# Shaping a minibinder for a B box-type protein

We start with a 70-residue, three-helix minibinder resting against its target, a B box-type domain-containing protein from Dorcoceras hygrometricum.

Target sequence: MDPLMFPPWLRDCIETRFYDERCEKHARKYKIIYCGTCRGSLVCEICWKDSTEHHGHDYLQVYIASWRTSISIGDISQFCDASNIQLYKINSKKVVYLNPNTKGREEKKDGTPKCLNCQRKLIESHYRFCSIACKVTSVFYVLYT

Starting binder: DEEKKRELRELKKEILRRLRSVRRRRERGEKVSEEELDEIVERLAIYVPHFSGDLIDEVFEEARKVKKAQ

Here is the predicted structure of the unmutated complex.
């Protein structure tokens, strides 16, 4: 496996829509774990730990709030250079969003920091992207649109 | 690690060389195939997740020049 290759399952994760749902078997737990091998919907942490079907599989914990999905900076840094993706703080955790804010607008003012892919405003000039999805798809936007 | 950084620098050089070739050919009025552009995009898409800010800035600036030259 090319150590520089971005995992295909993580590209699938970026394209998946997640909802803030409780576990059917463990009603006090939310579904927060994406299995990179099984794909699809999330499972809760108890289901993940107890399941023999997920043993040894790659996974990612997600945080869902206000219709947006985020991943801790520590977790995503294992797969990409996340230093140029806008950092957010949610419940005392440093995270990056999977996808751009659907309610955001392009920033047209010259000289302001903006996402290289979607043109939304960034809070600091050293960031280049608002989200993981924007970073991994940005080359298409720059060359074709 | 240093080996990964070296691989990314070499990849950057290759990508920049290809982008500059496309740009110069377009500036001369030469046709550049969609297949060649698709190959460049595919290669970038694999590796751009690992690019630091400096690598991003250099590659994307050249890519913008390629787009502008068409």
């Amino acid at each position: 496996m090319d150590p520089l290759m971005f995992p295909p399952w993580l590209r699938d994760c970026i394209e998946t829509r997640f909802y803030d749902e409780r576990c059917e078997k463990h009603a006090r737990k939310y579904k927060i774990i994406y299995c990179g091998t099984c794909r699809g919907s999330l499972v809760c942490e108890i289901c993940w730990k107890d399941s023999t079907e997920h043993h040894g599989h790659d996974y990612l914990q997600v945080y869902i709030a206000s219709w947006r999905t985020s991943i801790s900076i520590g977790d995503i840094s294992q797969f990409c250079d996340a230093s140029n993706i806008q950092l957010y703080k949610i419940n005392s955790k440093k995270v990056v969003y999977l996808n751009p804010n659907t309610k955001g607008r392009e920033e047209k003012k010259d000289g302001t920091p903006k996402c290289l892919n979607c043109q939304r405003k960034l809070i600091e000039s050293h960031y280049r992207f608002c989200s993981i999805a924007c970073k991994v798809t940005s080359v298409f936007y720059v060359l074709y649109t | 690690d240093e080996e990964k950084k070296r691989e990314l620098r070499e990849l950057k050089k290759e990508i920049l060389r290809r982008l500059r070739s496309v740009r110069r050919r377009r500036e001369r009025g030469e046709k550049v195939s969609e297949e060649e552009l698709d190959e460049i995009v595919e290669r970038l898409a694999i590796y751009v997740p690992h690019f630091s800010g400096d690598l991003i800035d250099e590659v994307f600036e050249e890519a913008r020049k390629v787009k502008k030259a068409q």

The binder's first two helices meet the target's L4, while its second and third hold the target's tail around L143. The turn between those two lies along the target's D81, N84 and K135.

Every structure and binding outcome here is computed, not measured. We compare each variant with the baseline, the best design so far, and carry changes forward only when they beat it.

## 1. A45S/P49L/H50L/F60Y

Binder A45 and H50 hydrogen-bond to the target's R11 and L4, respectively. Binder P49 touches target F6, D81, K135 and V136, and binder F60 nestles among target L116, F129, S138 and V142.

The modelled interface deteriorates sharply, leaving no reliable pose. A hydroxyl may be unwelcome in F60's largely nonpolar pocket, but we cannot single out one change.

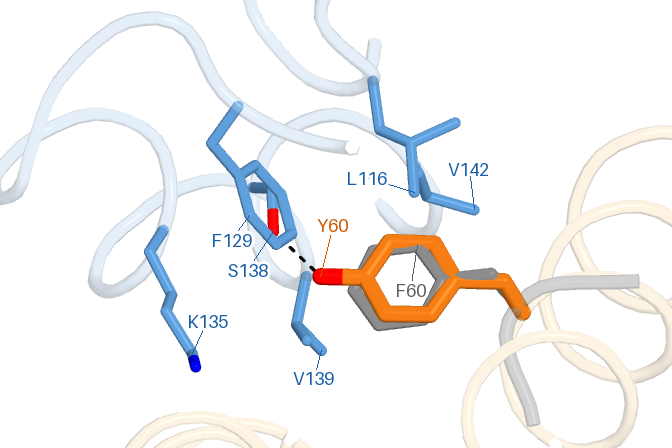
F60Y near target L116, F129, S138 and V142, with the old side chain gray, the new one orange and target residues blue. The close-ups each come from a single predicted structure, whose polar contacts are dashed; the text follows the consensus of the predictions, so the two can differ.

## 2. P49L/H50F

At the end of helix 2, binder P49 packs against target F6 and V136, and binder H50 hydrogen-bonds to the backbone of target L4.

By the model, this variant is less likely to bind. The leucine exchanges target V136 for C80, and the phenylalanine reaches target M5 but cannot make histidine's hydrogen bond. Extra nonpolar surface seems a poor substitute for that bond and proline's rigidity.

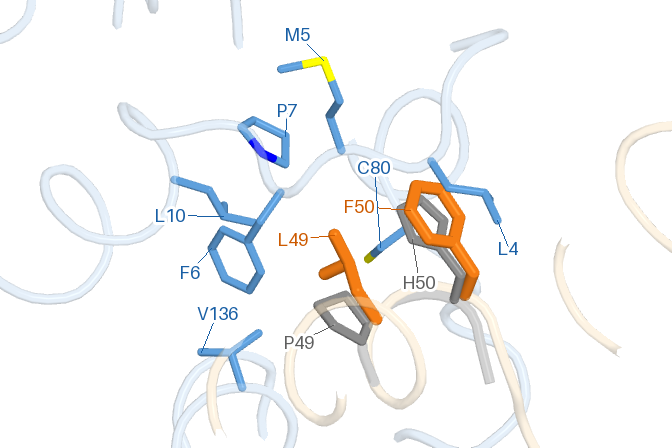
P49L/H50F beside target L4, M5, F6, C80 and V136.

## 3. F51L

Binder F51, in the turn, hydrogen-bonds through its backbone to target N84 and K135.

The modelled interface holds level. Leucine keeps both bonds, which suggests the aromatic ring contributes little.

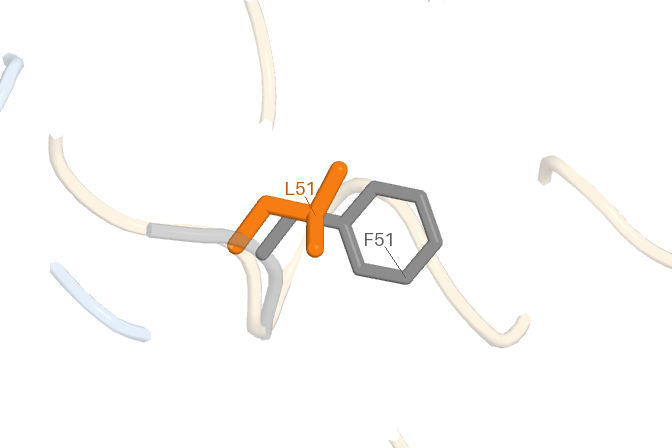
F51L, with no target residue close enough to draw.

## 4. D38L/D57W

Binder D38, on helix 2, hydrogen-bonds to target Y144. Binder D57, on helix 3, forms a salt bridge with target R128.

This pair is far less likely to bind, by the model, and finds no convincing placement. Neither new side chain can replace a carboxylate, so two polar anchors are probably lost together.

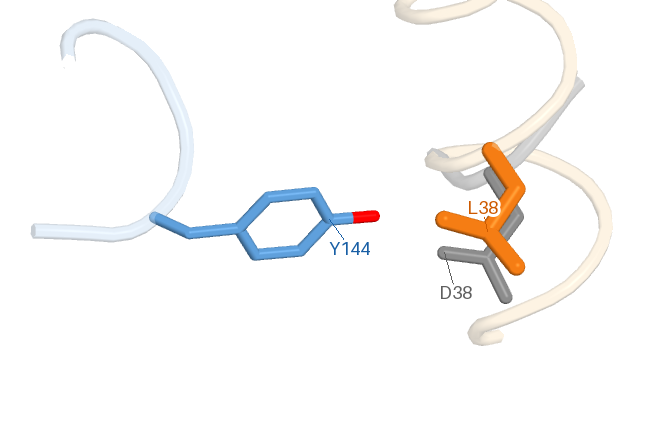
D38L near target Y144, overlaid on the baseline's pose.

## 5. P49N/F51Y

Binder P49 sits against target F6 and V136 and pairs backbones with target D81. Binder F51 offers its backbone to target N84 and K135.

We see a steep deterioration in the modelled interface, and the pose becomes uncertain. Polar asparagine plausibly suits proline's nonpolar site badly, though the tyrosine may share the blame.

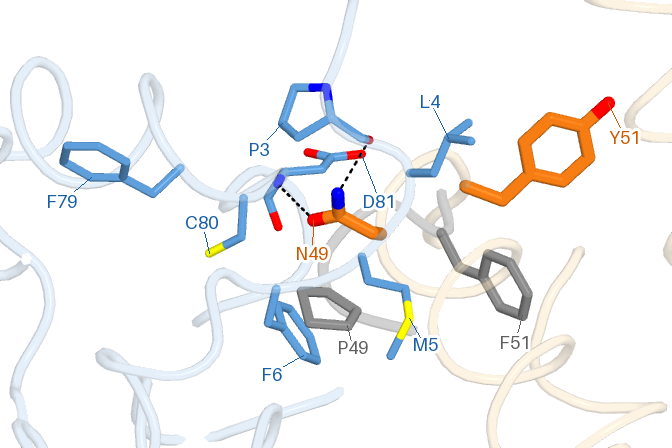
P49N/F51Y near target L4, F6, C80 and D81.

## 6. L44H/A63E

Binder L44, on helix 2, touches target V139. Binder A63, on helix 3, touches target V142 and L143.

The model makes binding much less likely and offers no dependable pose. Both changes push polar groups toward a hydrophobic patch, where shedding water is presumably costly.

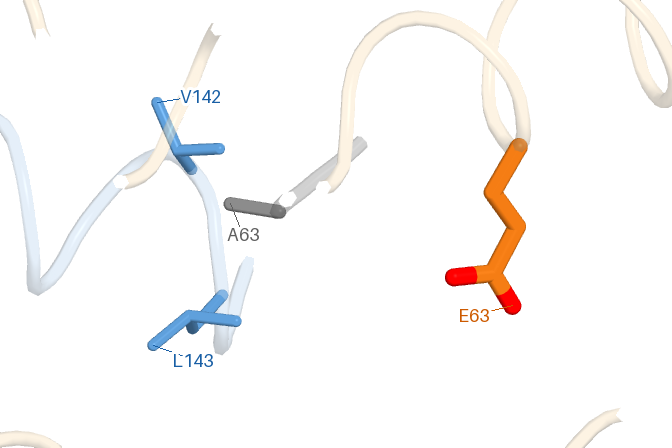
A63E beside target V142 and L143, overlaid on the baseline's pose.

## 7. A45L

Binder A45, on helix 2, makes a backbone hydrogen bond with target R11.

The variant is about as likely to bind as the baseline, by the model. Leucine keeps the bond and packs against that arginine, but helix 3 loses some contacts with the target's tail, perhaps cancelling the gain.

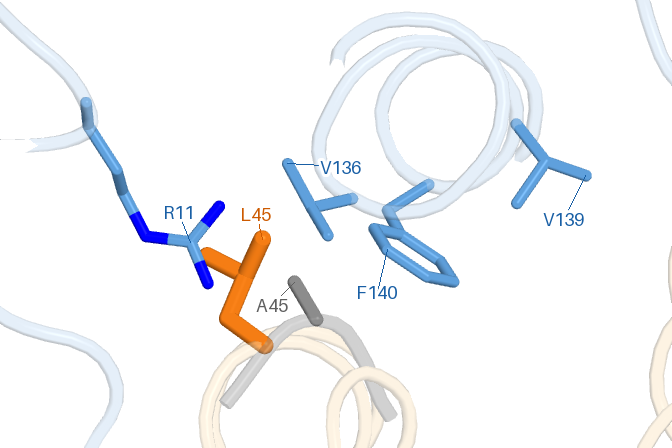
A45L among target R11, V136, V139 and F140.

## 8. D54E/K67E

Both sit on helix 3. Binder D54 has no lasting target contact, while binder K67 lies against target T145 and hydrogen-bonds to its backbone.

The modelled interface improves, and the pair joins the baseline. E54 still has no steady partner, and E67 now touches target V142. Binder R26 gains a bond to the backbone of target L143, and binder L44 shifts from target V139 to F140. The benefit may lie in this reseating, or in glutamate favoring a helix more than aspartate does.

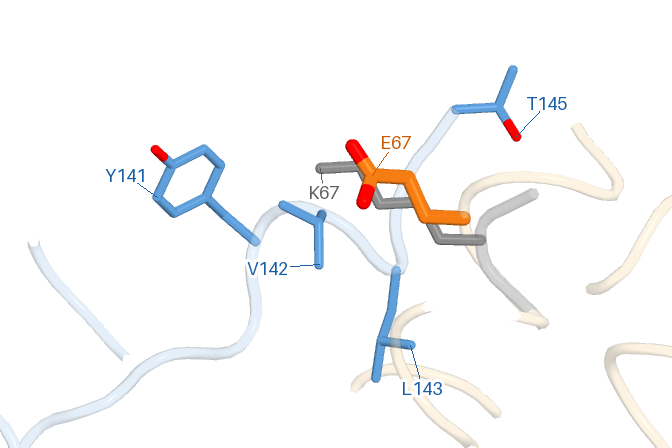
K67E beside target Y141, V142, L143 and T145.

## 9. F51A

Binder F51 holds target N84 and K135 through its backbone alone.

By the model, binding becomes more likely, so A51 enters the baseline. Both bonds survive, binder V48 gains target K135 and F140, and binder I46 reaches target L4. Perhaps the turn settles better with a small side chain, a relief that leucine is too bulky to provide.

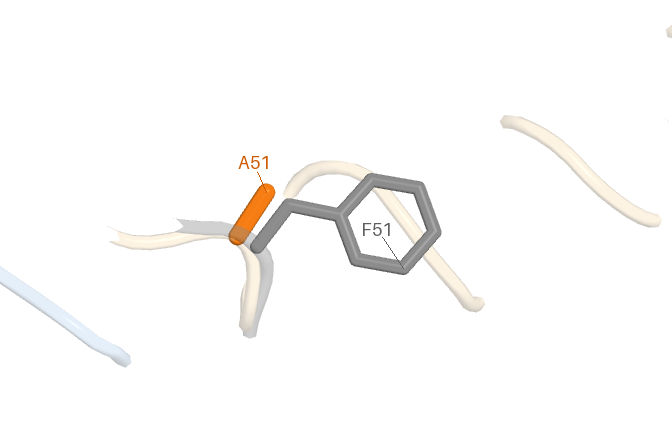
F51A, with no target residue within drawing range.

## 10. D38L/L44Y

On helix 2, binder D38 hydrogen-bonds to target Y144, and binder L44 packs against target F140.

The modelled interface deteriorates badly, with no trustworthy pose. Leucine cannot supply the aspartate's bond, and tyrosine may crowd the patch. D38L again has company, so its own cost remains unknown.

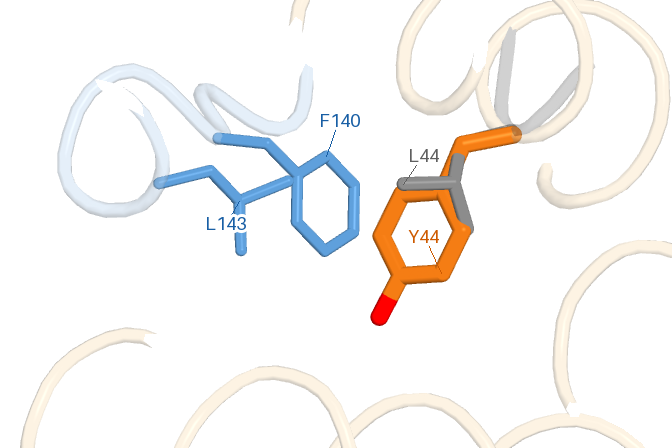
L44Y near target F140 and L143, overlaid on the baseline's pose.

## 11. L8I/A45Q/I56N/A63L

Binder L8, I56 and A63 pack against target L4, F129 and F140, respectively. Binder A45 only grazes target R11.

Binding is far less likely, by the model, and no clear placement emerges. Asparagine is a poor partner for an aromatic ring, and leucine may overfill alanine's space, but both remain suspects only.

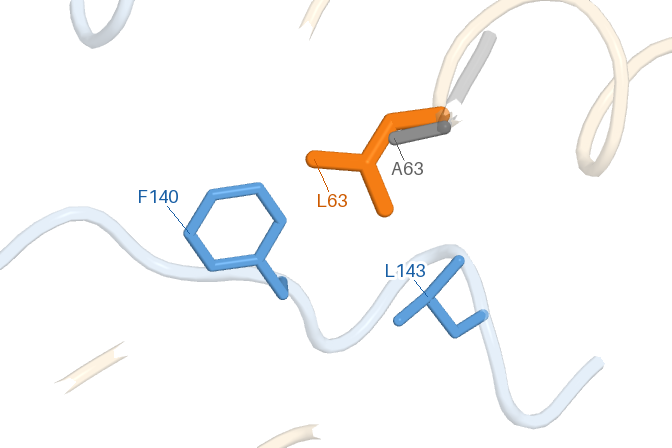
A63L near target F140 and L143, overlaid on the baseline's pose.

## 12. V48L/H50Y/D57S/V66N

Binder V48 touches target K135 and F140, and binder H50 bonds to target L4. On helix 3, D57 pairs with target R128, and V66 touches target L143.

The result is a severe deterioration of the modelled interface, without a settled pose. Losing a salt bridge, making a hydrophobic contact polar and enlarging two side chains could each contribute.

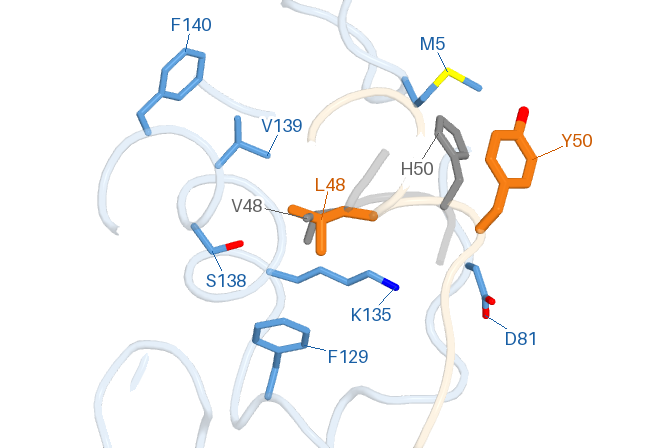
V48L/H50Y near target M5, D81, K135, V139 and F140.

## 13. E7F

Binder E7, on helix 1, sits close to the like charge of target D2.

The modelled interface is essentially unchanged in quality. Phenylalanine removes the repulsion and packs on target L4, but binder L8 and I46 lose that same leucine. One contact seems merely to replace others.

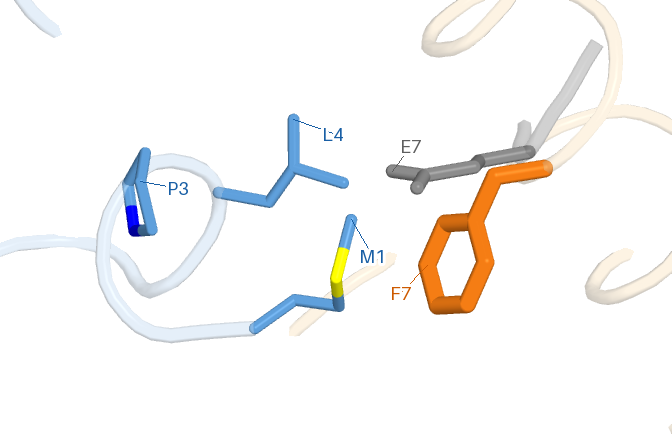
E7F beside target M1, P3 and L4.

## 14. R26L/V41A/E54D/Q70P

Binder R26 and Q70 hydrogen-bond to the backbone of the target's tail, and binder V41 touches target Y144. Binder E54 by now forms a salt bridge with target R128.

The model finds this variant neither more nor less likely to bind. L26 and P70 lose contact, D54 barely reaches the arginine, and A41 keeps the tyrosine. The lost bonds may be dispensable, or offset as binder L44 and F60 regain target V139 and S138.

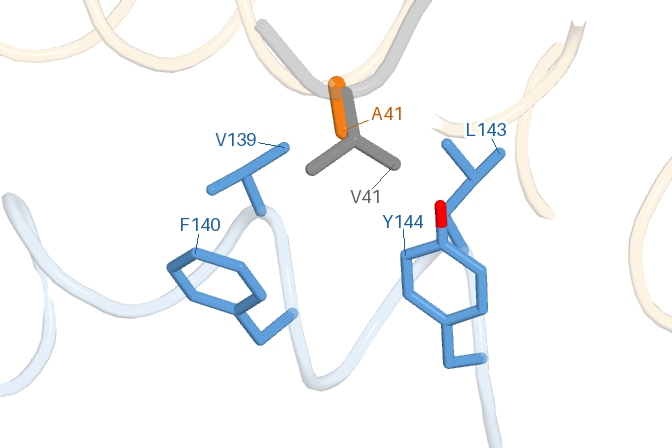
V41A near target V139, F140, L143 and Y144.

## 15. E7R/V41I/E67K/A69L

Binder E7 lies near target D2, binder V41 touches target Y144, and binder E67 touches target V142. Binder A69 has no steady partner.

Here the modelled interface improves, and all four changes pass into the baseline. R7 forms a salt bridge with target D2 and packs on target L4. I41 spans target F140, L143 and Y144. The restored K67 lies along the tail, bonding to the backbone of target Y141 and Y144, while L69 stays out of contact.

Complementary charge and fuller packing probably help, though we cannot divide the credit. Position 67 has now changed in both directions within improved variants, so its preference may depend on context.

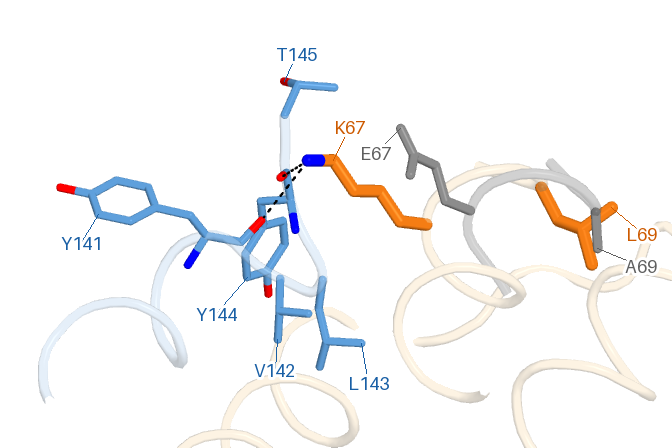
E67K/A69L beside the target's tail, Y141 to T145.

## 16. P49H

Binder P49 packs on target F6 and V136 and shares a backbone hydrogen bond with target D81.

This single change leaves the design far less likely to bind, by the model. Histidine keeps those contacts and even adds a bond to the backbone of target V136. Just beyond it, however, binder A51 loses target N84, and binder S52 loses target D81. Proline probably shapes the turn, which fits the setback in every variant that replaces it.

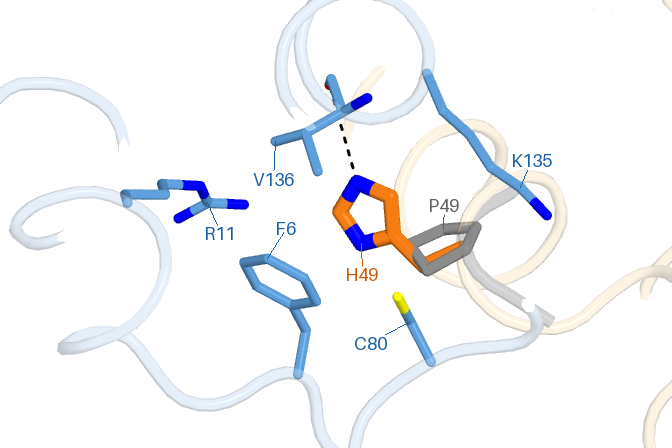
P49H among target F6, R11, C80, K135 and V136.

## 17. I40V/D57V

Binder I40, on helix 2, touches target L143. Binder D57 packs against target R128 and forms a salt bridge with it.

The modelled interface deteriorates greatly. Both valines keep their packing partners, but the salt bridge disappears, and the turn loses contacts with target D81 and S83. The missing charge is the likelier cause, since every variant replacing D57 fares badly, although none changes it alone.

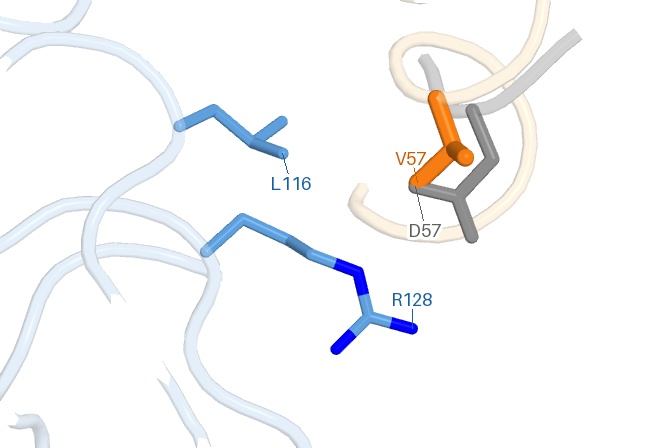
D57V beside target L116 and R128.

## 18. R7N/D38E/I41V/A45P

Binder R7 pairs with target D2, and binder D38 bonds to target Y144. Binder I41 covers target F140, L143 and Y144, while binder A45 brushes target R11 and V139.

By the model, binding is much less likely. N7 loses the salt bridge, E38 has no steady contact, and V41 retains only the tyrosine. P45 barely meets target R11 and may distort helix 2. Glutamate's lost bond suggests that length matters at position 38, though the other changes could displace it.

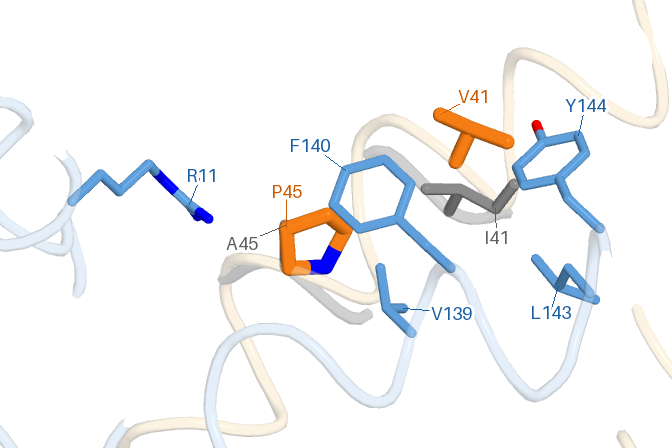
I41V/A45P near target R11, V139, F140, L143 and Y144.

## 19. L37A

Binder L37, on helix 2, packs against target Y144.

The modelled interface deteriorates. Alanine still touches the tyrosine, but binder V48, S52 and V66 lose target V139, D81 and L143, respectively. Leucine's bulk may steady the whole binder's position.

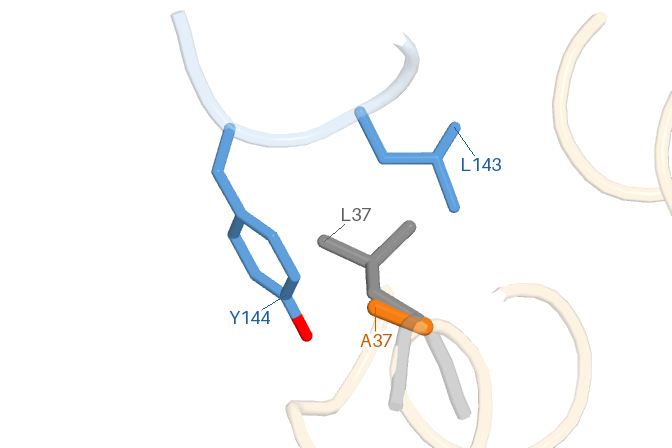
L37A beside target L143 and Y144.

## What this target wants

The best design is variant 15, carrying E7R/V41I/F51A/D54E/A69L relative to the start. By the model, it is far more likely to bind than the starting design, and its interface is predicted with confidence.

Final binder: DEEKKRRLRELKKEILRRLRSVRRRRERGEKVSEEELDEIIERLAIYVPHASGELIDEVFEEARKVKKLQ

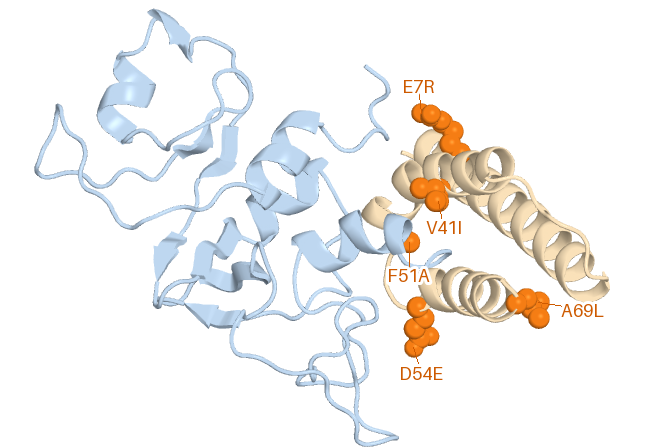
The final complex, with the target pale blue, the binder pale orange and side chains that differ from the start as orange spheres.

The predictions favor a hydrophobic face for the target's V139 to Y144 stretch, built from binder L37, I40, I41, L44, V48, A63 and V66. Binder I56 and F60 extend that face to target F129, and binder L8 and I46 cover target L4.

In the turn, they favor proline at binder position 49 and a small residue at 51, with the backbone bonding to target D81, N84 and K135. These two positions and L37 have the clearest support, because single changes isolate them.

Around the packing, the predictions favor matched polar partners: binder R7 for target D2, binder D57 and, less critically, E54 for target R128, and binder D38 for target Y144. Binder H50 and K67 bond to the target's backbone.

They argue against replacing binder P49, shrinking L37 and, on the evidence of combined changes, removing the aspartates at 38 and 57 or putting polar groups into the hydrophobic face. An added contact alone is no assurance of better predicted binding.